Biochemist: The binder covers a patch of strands and loops, rich in arginine, on a Chitinibacteraceae protein annotated as "Transposase and inactivated derivatives".

The target sequence, possibly a single domain, is: MMPPFTLLQLVVEPVDMRLGIEGLSTKIHASLQHSPLEGAAYAFRNQRSNRLKVLLWDRSGVWLAQRRLHHGRFVWPQAGDALFTLDAAQWQWLVSGVDWQRLSPPPLPEYAY

The starting minibinder, 91 residues long, is: MTTKEVVEKIVAIAESKENAEVFLVLEDEVLIDFKVKAENGDDAYLGKDVYIDGDRVDVVTPLWNKNNFMIGPEIGPVSMSAEEFFKILKQ

Predicted structure:
């Protein structure tokens, strides 16, 4: 179970799911131009968008959480900024496999696999 | 062996084992679950997430609960030959 977070950002570009805490941390540092914020969570997807990993820094250390889907994919923002901020409601929809973008922004363009 | 042949053999071995279930098969990736018990006595699944490139594989070993959330640190990646991995699976 993941600790509470004050900020959640999606890393827009997919990552290799073999990466662990150190590899994912490197990706975050490259995207942020500063250290990860305490209480912030950063979510990553694989290319197929059927796996996600979340890093969260807190006072005691770093958490790595992961989720996978049997079918379908996590709905992810298209290219633009390197990071995309979600609120708590959008995160709950995303994790459940719901198209959270249909409830807010225009639909994403079709991606090639 | 080609990537496709390695994938097919991994699936065949996993399907022959009573304690294993294939969670997902892709063209170059196989996720296998082995049923285990978590600390609290609940069912859990020790995963072998196998990434295949010809006769080489990388194996990541997560622990999942029944709702497909990871419950503990994952192990890996550990690189080995496909043949070494076949032997591990057949145990």
């Amino acid at each position: 179970m993941m600790p509470p977070f004050t900020l959640l950002q999606l890393v827009v570009e997919p990552v290799d799911m073999r990466l662990g805490i150190e590899g994912l941390s490197t990706k975050i540092h490259a995207s942020l131009q500063h250290s990860p914020l305490e209480g912030a969570a950063y979510a990553f997807r694989n290319q197929r968008s059927n796996r996600l990993k979340v890093l969260l820094w807190d006072r005691s250390g770093v958490w790595l959480a992961q989720r996978r889907l049997h079918h379908g994919r996590f709905v992810w923002p298209q290219a633009g900024d390197a990071l995309f901020t979600l609120d708590a409601a959008q995160w709950q929809w995303l994790v459940s496999g719901v198209d959270w973008q249909r409830l807010s922004p225009p639909p994403l363009p079709e991606y090639a696999y | 062996m080609t990537t496709k042949e390695v994938v097919e053999k991994i699936v065949a071995i996993a399907e022959s084992k009573e304690n294993a279930e294939v969670f997902l098969v892709l063209e170059d990736e196989v996720l296998i679950d082995f049923k285990v018990k978590a600390e609290n006595g609940d069912d859990a699944y020790l995963g072998k997430d196998v990434y295949i490139d010809g006769d080489r594989v990388d194996v990541v070993t997560p622990l999942w609960n029944k709702n497909n959330f990871m419950i503990g640190p994952e192990i890996g990646p550990v690189s080995m030959s496909a043949e070494e991995f076949f032997k591990i699976l057949k145990q």

Structural biologist: Every structure and every effect on binding here is computed, a judgement drawn from a predicted interface rather than a measurement. Each mutant is made from and compared with the best design so far, the parent.

Biochemist: Binder I52, in strand 3, has no steady contact with the target. What does I52V do to complex formation?

Structural biologist: It is predicted to leave it about the same, so the parent stays. The mutant cannot be placed reliably on the target, which leaves little to interpret.

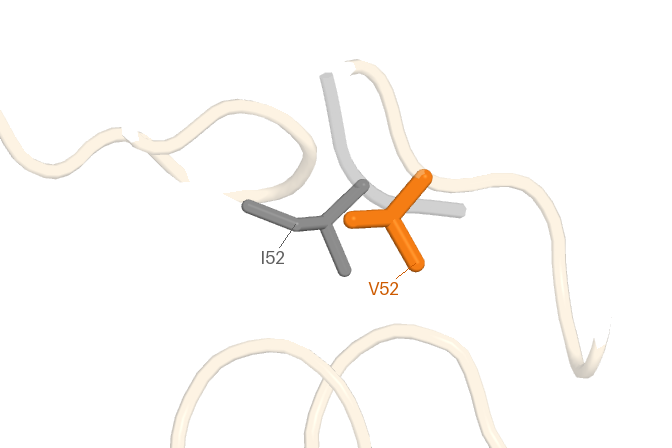
The I52V site, with the old side chain gray and the new one orange; target residues, blue in close-ups, are too distant to appear. Only one of the repeated predictions is pictured each time, with dashes for its possible hydrogen bonds; the discussion ignores those that don't recur across predictions.

Biochemist: Binder D33, in strand 2, forms a salt bridge with target R68. Does D33R bind better?

Structural biologist: No, it is predicted to bind worse, and D33 stays. The mutant's pose is uncertain, but reversing the charge presumably replaces attraction to R68 with repulsion.

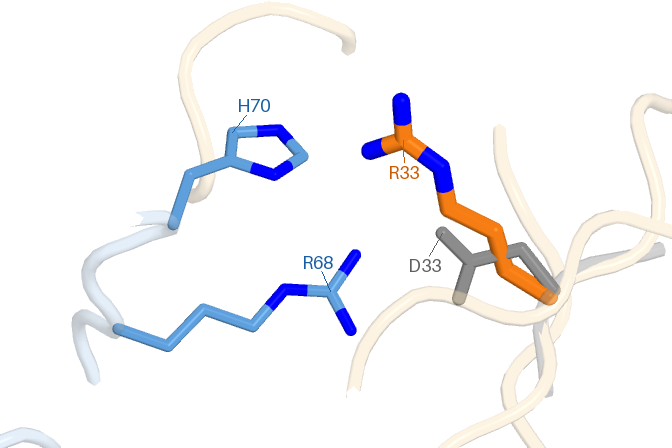
D33R laid onto the parent's pose, with target R68 and H70.

Biochemist: Binder L24, in strand 1, only grazes target N50. Is L24E predicted to be the better binder?

Structural biologist: Yes, predicted far better, and it becomes the parent. E24 makes a salt bridge with target R48 and a hydrogen bond to N50, while binder Y51 gains a hydrogen bond to target R51. Glutamate probably engages a polar loop that leucine leaves largely unused.

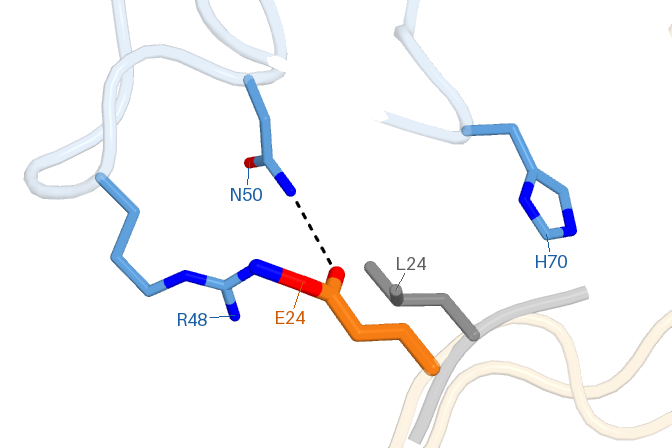
L24E with target R48, N50 and H70.

Biochemist: Binder L31, in strand 2, lightly brushes target R51. Is L31M stronger than the parent?

Structural biologist: No, it is predicted to be equivalent and is not kept. Methionine makes equally marginal contact with R51. Binder E29 loses its salt bridge to that arginine and binder Y51 its hydrogen bond, apparently at no net cost.

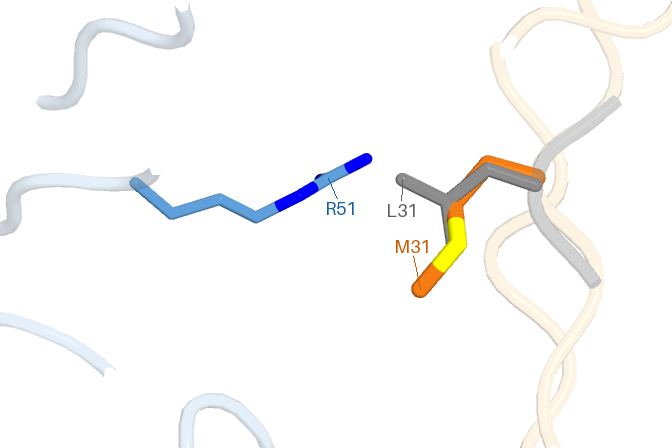
L31M beside target R51.

Biochemist: Binder L26 sits in a loop against target R48. How does L26M affect affinity?

Structural biologist: There is no discernible predicted effect, so L26 remains. Methionine rests on R48 too, suggesting that either hydrophobic side chain can cover the arginine's nonpolar stem.

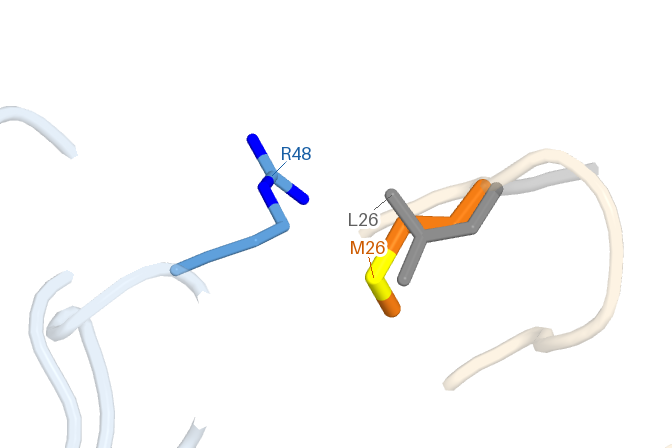
L26M beside target R48.

Biochemist: W64, in a binder loop, lies across target Q66, R67 and R68. What is the outcome of W64Q for complex formation?

Structural biologist: It is predicted to be disfavoured, and W64 stays. Glutamine hydrogen bonds to R68 but gives up the broad packing. Binder N67 and N68 lose backbone hydrogen bonds with target R67 and R68, and binder E24 loses its salt bridge. The large ring probably helps seat the loop along the target strand.

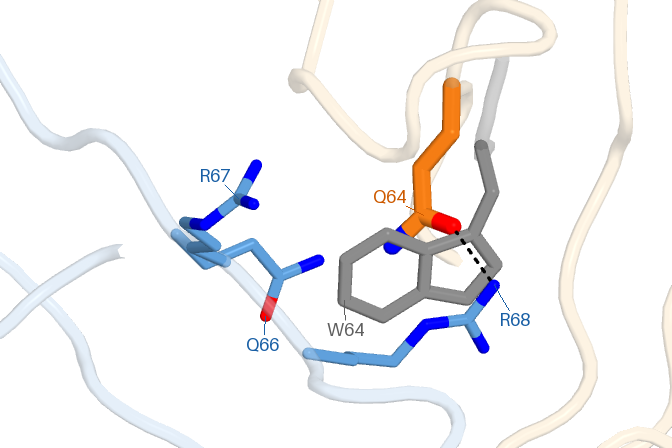
W64Q with target Q66, R67 and R68.

Biochemist: In the parent, binder E29 in strand 2 forms a salt bridge with target R51. Does E29D improve binding?

Structural biologist: No, modelled binding is worse, so E29 stays. Aspartate keeps the charge but has no steady target contact, probably because it is shorter. That is only a partial explanation, since L31M loses the same bridge without a penalty.

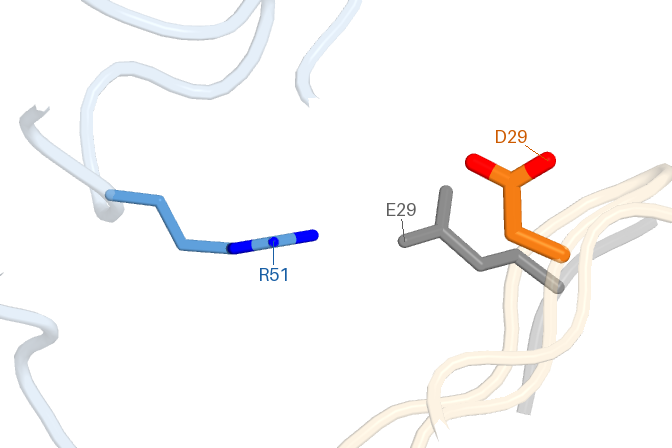
E29D beside target R51.

Biochemist: Binder V60, in strand 4, rests against target R18. Is V60E expected to be the better binder?

Structural biologist: No, it is predicted worse and is dropped. E60 pairs with target K53, and the surroundings rearrange. Binder D58 loses its packing and salt bridge with R18, and binder E29 leaves target R51 and sits near the like-charged target D16. Binder D28 gains a bridge to R18, and binder Y51 a hydrogen bond to the backbone of target M17, but these apparently fail to compensate.

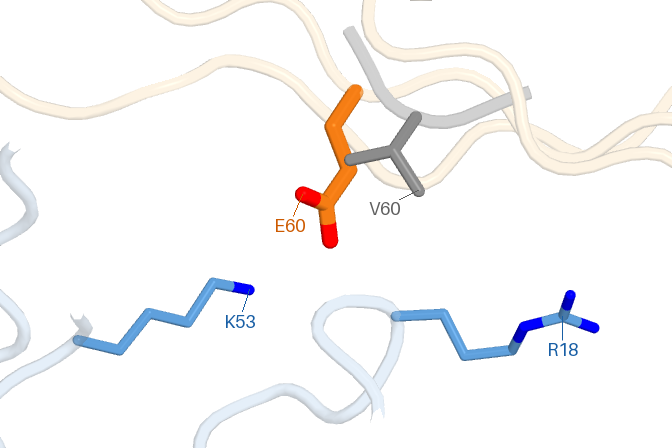
V60E with target R18 and K53.

Biochemist: Binder F23, in strand 1, nestles against target R68, L69 and H70. Is F23E stronger than the parent?

Structural biologist: No, it is predicted to be weaker, and F23 stays. Glutamate hydrogen bonds to H70 but loses the ring's packing, the likely cost. Elsewhere, binder E29 switches from target R51 to R48 and binder Y51 loses its hydrogen bond, while binder W64 and N68 gain packing on target R51 and H70, respectively.

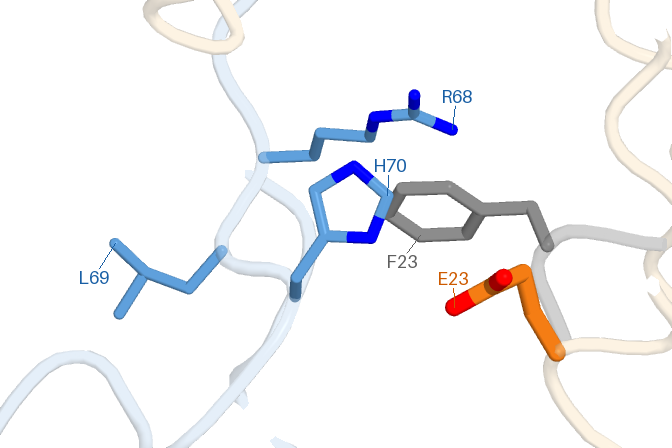
F23E with target R68, L69 and H70.

Biochemist: Binder E24 has its salt bridge to target R48 and hydrogen bond to N50. What does E24Y do to affinity?

Structural biologist: Computed affinity is about the same, so E24 is retained. Tyrosine instead lies against target N50 and R51. I infer that negative charge is optional here, since both residues engage N50 more fully than leucine does, by different chemistry.

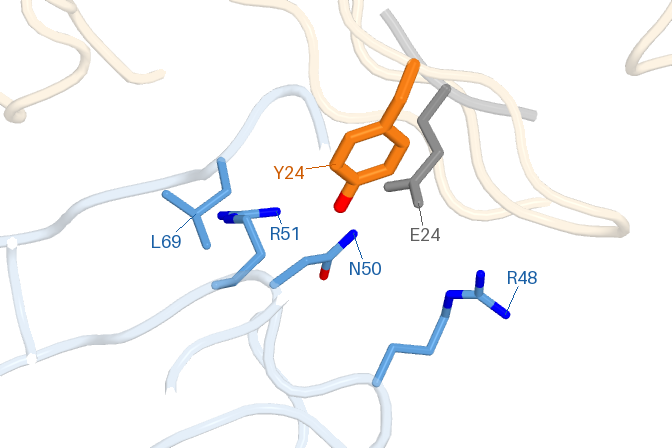
E24Y with target R48, N50, R51 and L69.

Biochemist: F69, in a binder loop, leans on target R67 and V95. What is the prediction for complex formation with F69R?

Structural biologist: It is predicted to be disfavoured, so F69 remains. The new arginine finds no lasting contact. Lost packing is the likely cause, and a positive charge near R67 may add to it.

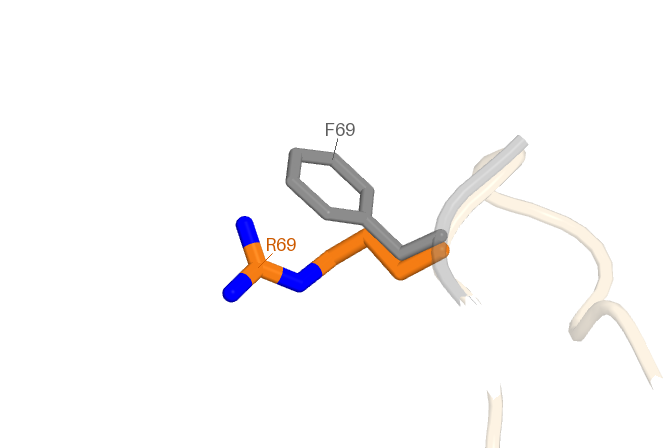
F69R with the parent laid onto the new pose, and no target residue near enough to draw.

Biochemist: Binder E74, also in a loop, makes a salt bridge with target K53 and a hydrogen bond to Q66. Does E74I bind better?

Structural biologist: No, it is predicted to bind far worse and is discarded. No trustworthy pose emerges, so its contacts are unknown. Isoleucine's side chain can form neither polar interaction, which suggests that E74 helps anchor the binder.

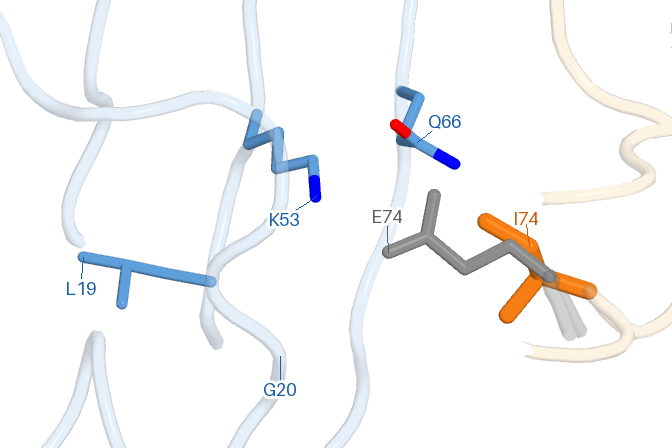
E74I with target L19, G20, K53 and Q66.

Biochemist: Binder loop residue M70 sits against target Q66, and their backbones share a hydrogen bond. Is M70T predicted to be the better binder?

Structural biologist: Yes, predicted better, and it joins L24E in the parent. Threonine preserves those contacts and adds a hydrogen bond to the backbone of Q66. Its hydroxyl, held close to the main chain, probably fastens the loop more firmly to the target strand.

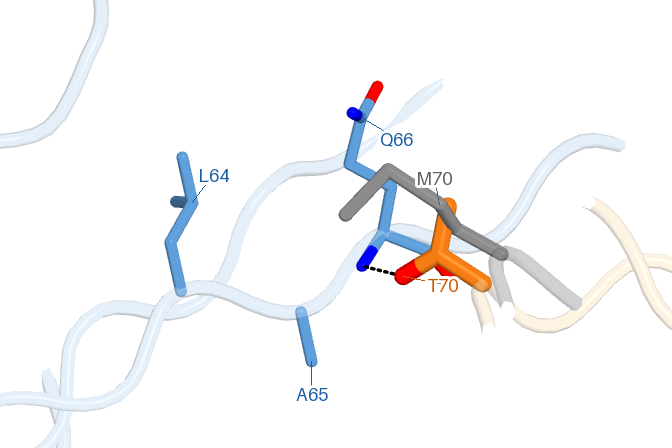
M70T with target L64, A65 and Q66.

Biochemist: Binder I52 still makes no consistent target contact. Is I52V stronger than this new parent?

Structural biologist: No, it is predicted to be equivalent, and I52 stays. Valine does not engage the target either, so trimming this side chain probably leaves the interface undisturbed.

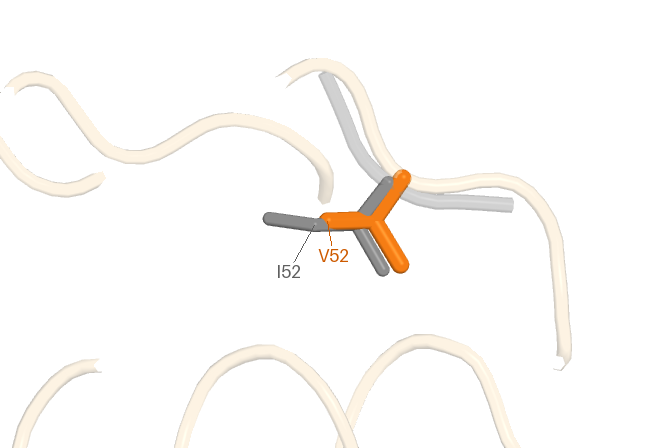
I52V in the updated parent, with no target residue near enough to draw.

Biochemist: Binder Y51, in strand 3, lies against target R18 and hydrogen bonds to target R51. How does Y51Q affect affinity?

Structural biologist: Predicted affinity falls sharply, so Y51 stays. Glutamine still touches R18 but loses the hydrogen bond. Because L31M loses that bond harmlessly, the contacts alone do not explain so large a drop. Perhaps a flat aromatic ring supports R18 in a way flexible glutamine cannot.

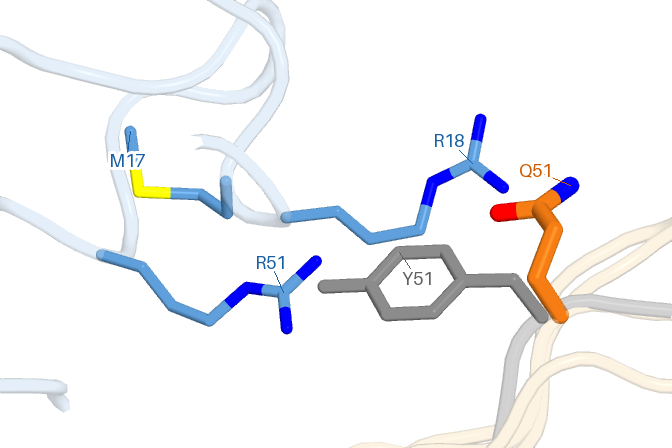
Y51Q with target M17, R18 and R51.

Biochemist: In the current parent, binder L31 is packed against target R51. What does L31W do to complex formation?

Structural biologist: It is predicted to be favoured, and the mutation is kept. Tryptophan covers target N50 as well as R51, and binder W64 now reaches R51 too. Binder E29 and Y51 lose their polar links to R51, as with L31M, so the broader packing is the likely gain.

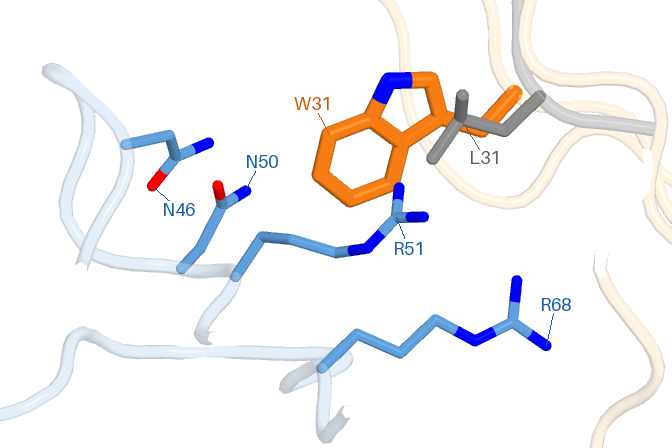
L31W with target N46, N50, R51 and R68.

Biochemist: Which design comes out best overall?

Structural biologist: The one carrying L24E, L31W and M70T. It is predicted to bind far better than the start, with a confidently modelled interface.

Its sequence is: MTTKEVVEKIVAIAESKENAEVFEVLEDEVWIDFKVKAENGDDAYLGKDVYIDGDRVDVVTPLWNKNNFTIGPEIGPVSMSAEEFFKILKQ

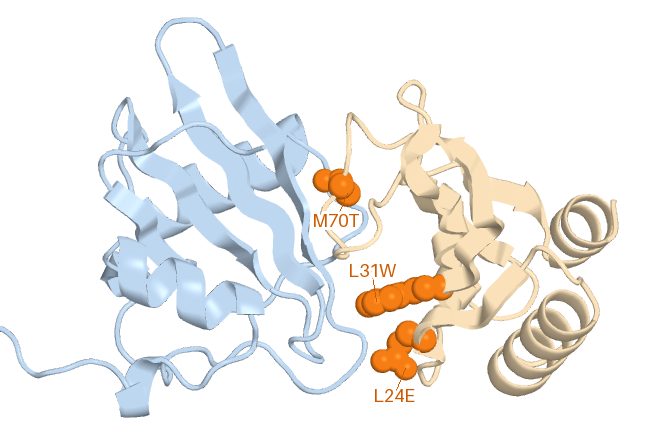
The final complex, with the target pale blue, the binder pale orange, and the side chains from L24E, L31W and M70T as orange spheres.

Biochemist: So what does this target want from a binder?

Structural biologist: The predictions favour aromatic side chains against its arginines: binder F23 at target R68 through H70, W31 at N50 and R51, Y51 at R18, W64 along Q66 through R68, and F69 at R67.

They also favour well-placed acids, notably binder E74 at target K53 and Q66, and binder D33 at target R68, although the mutants at both sites have uncertain poses. Binder D49 and D58 form salt bridges with target R51 and R18, but no mutation tests them. At binder position 70, threonine's hydrogen bond to the target backbone appears useful. Position 24 accepts glutamate or tyrosine against target N50, and in the final model E24 keeps that contact without its salt bridge. Binder positions 26 and 52 tolerate the conservative changes tried.

The predictions argue against trading the aromatics at binder positions 23, 51, 64 and 69 for flexible polar or charged residues, reversing the charge of D33, making E74 hydrophobic, or shortening E29. Nor do they reward adding acids simply because the target surface is basic: F23E and V60E each gain a polar contact, give up packing, and are predicted to bind worse.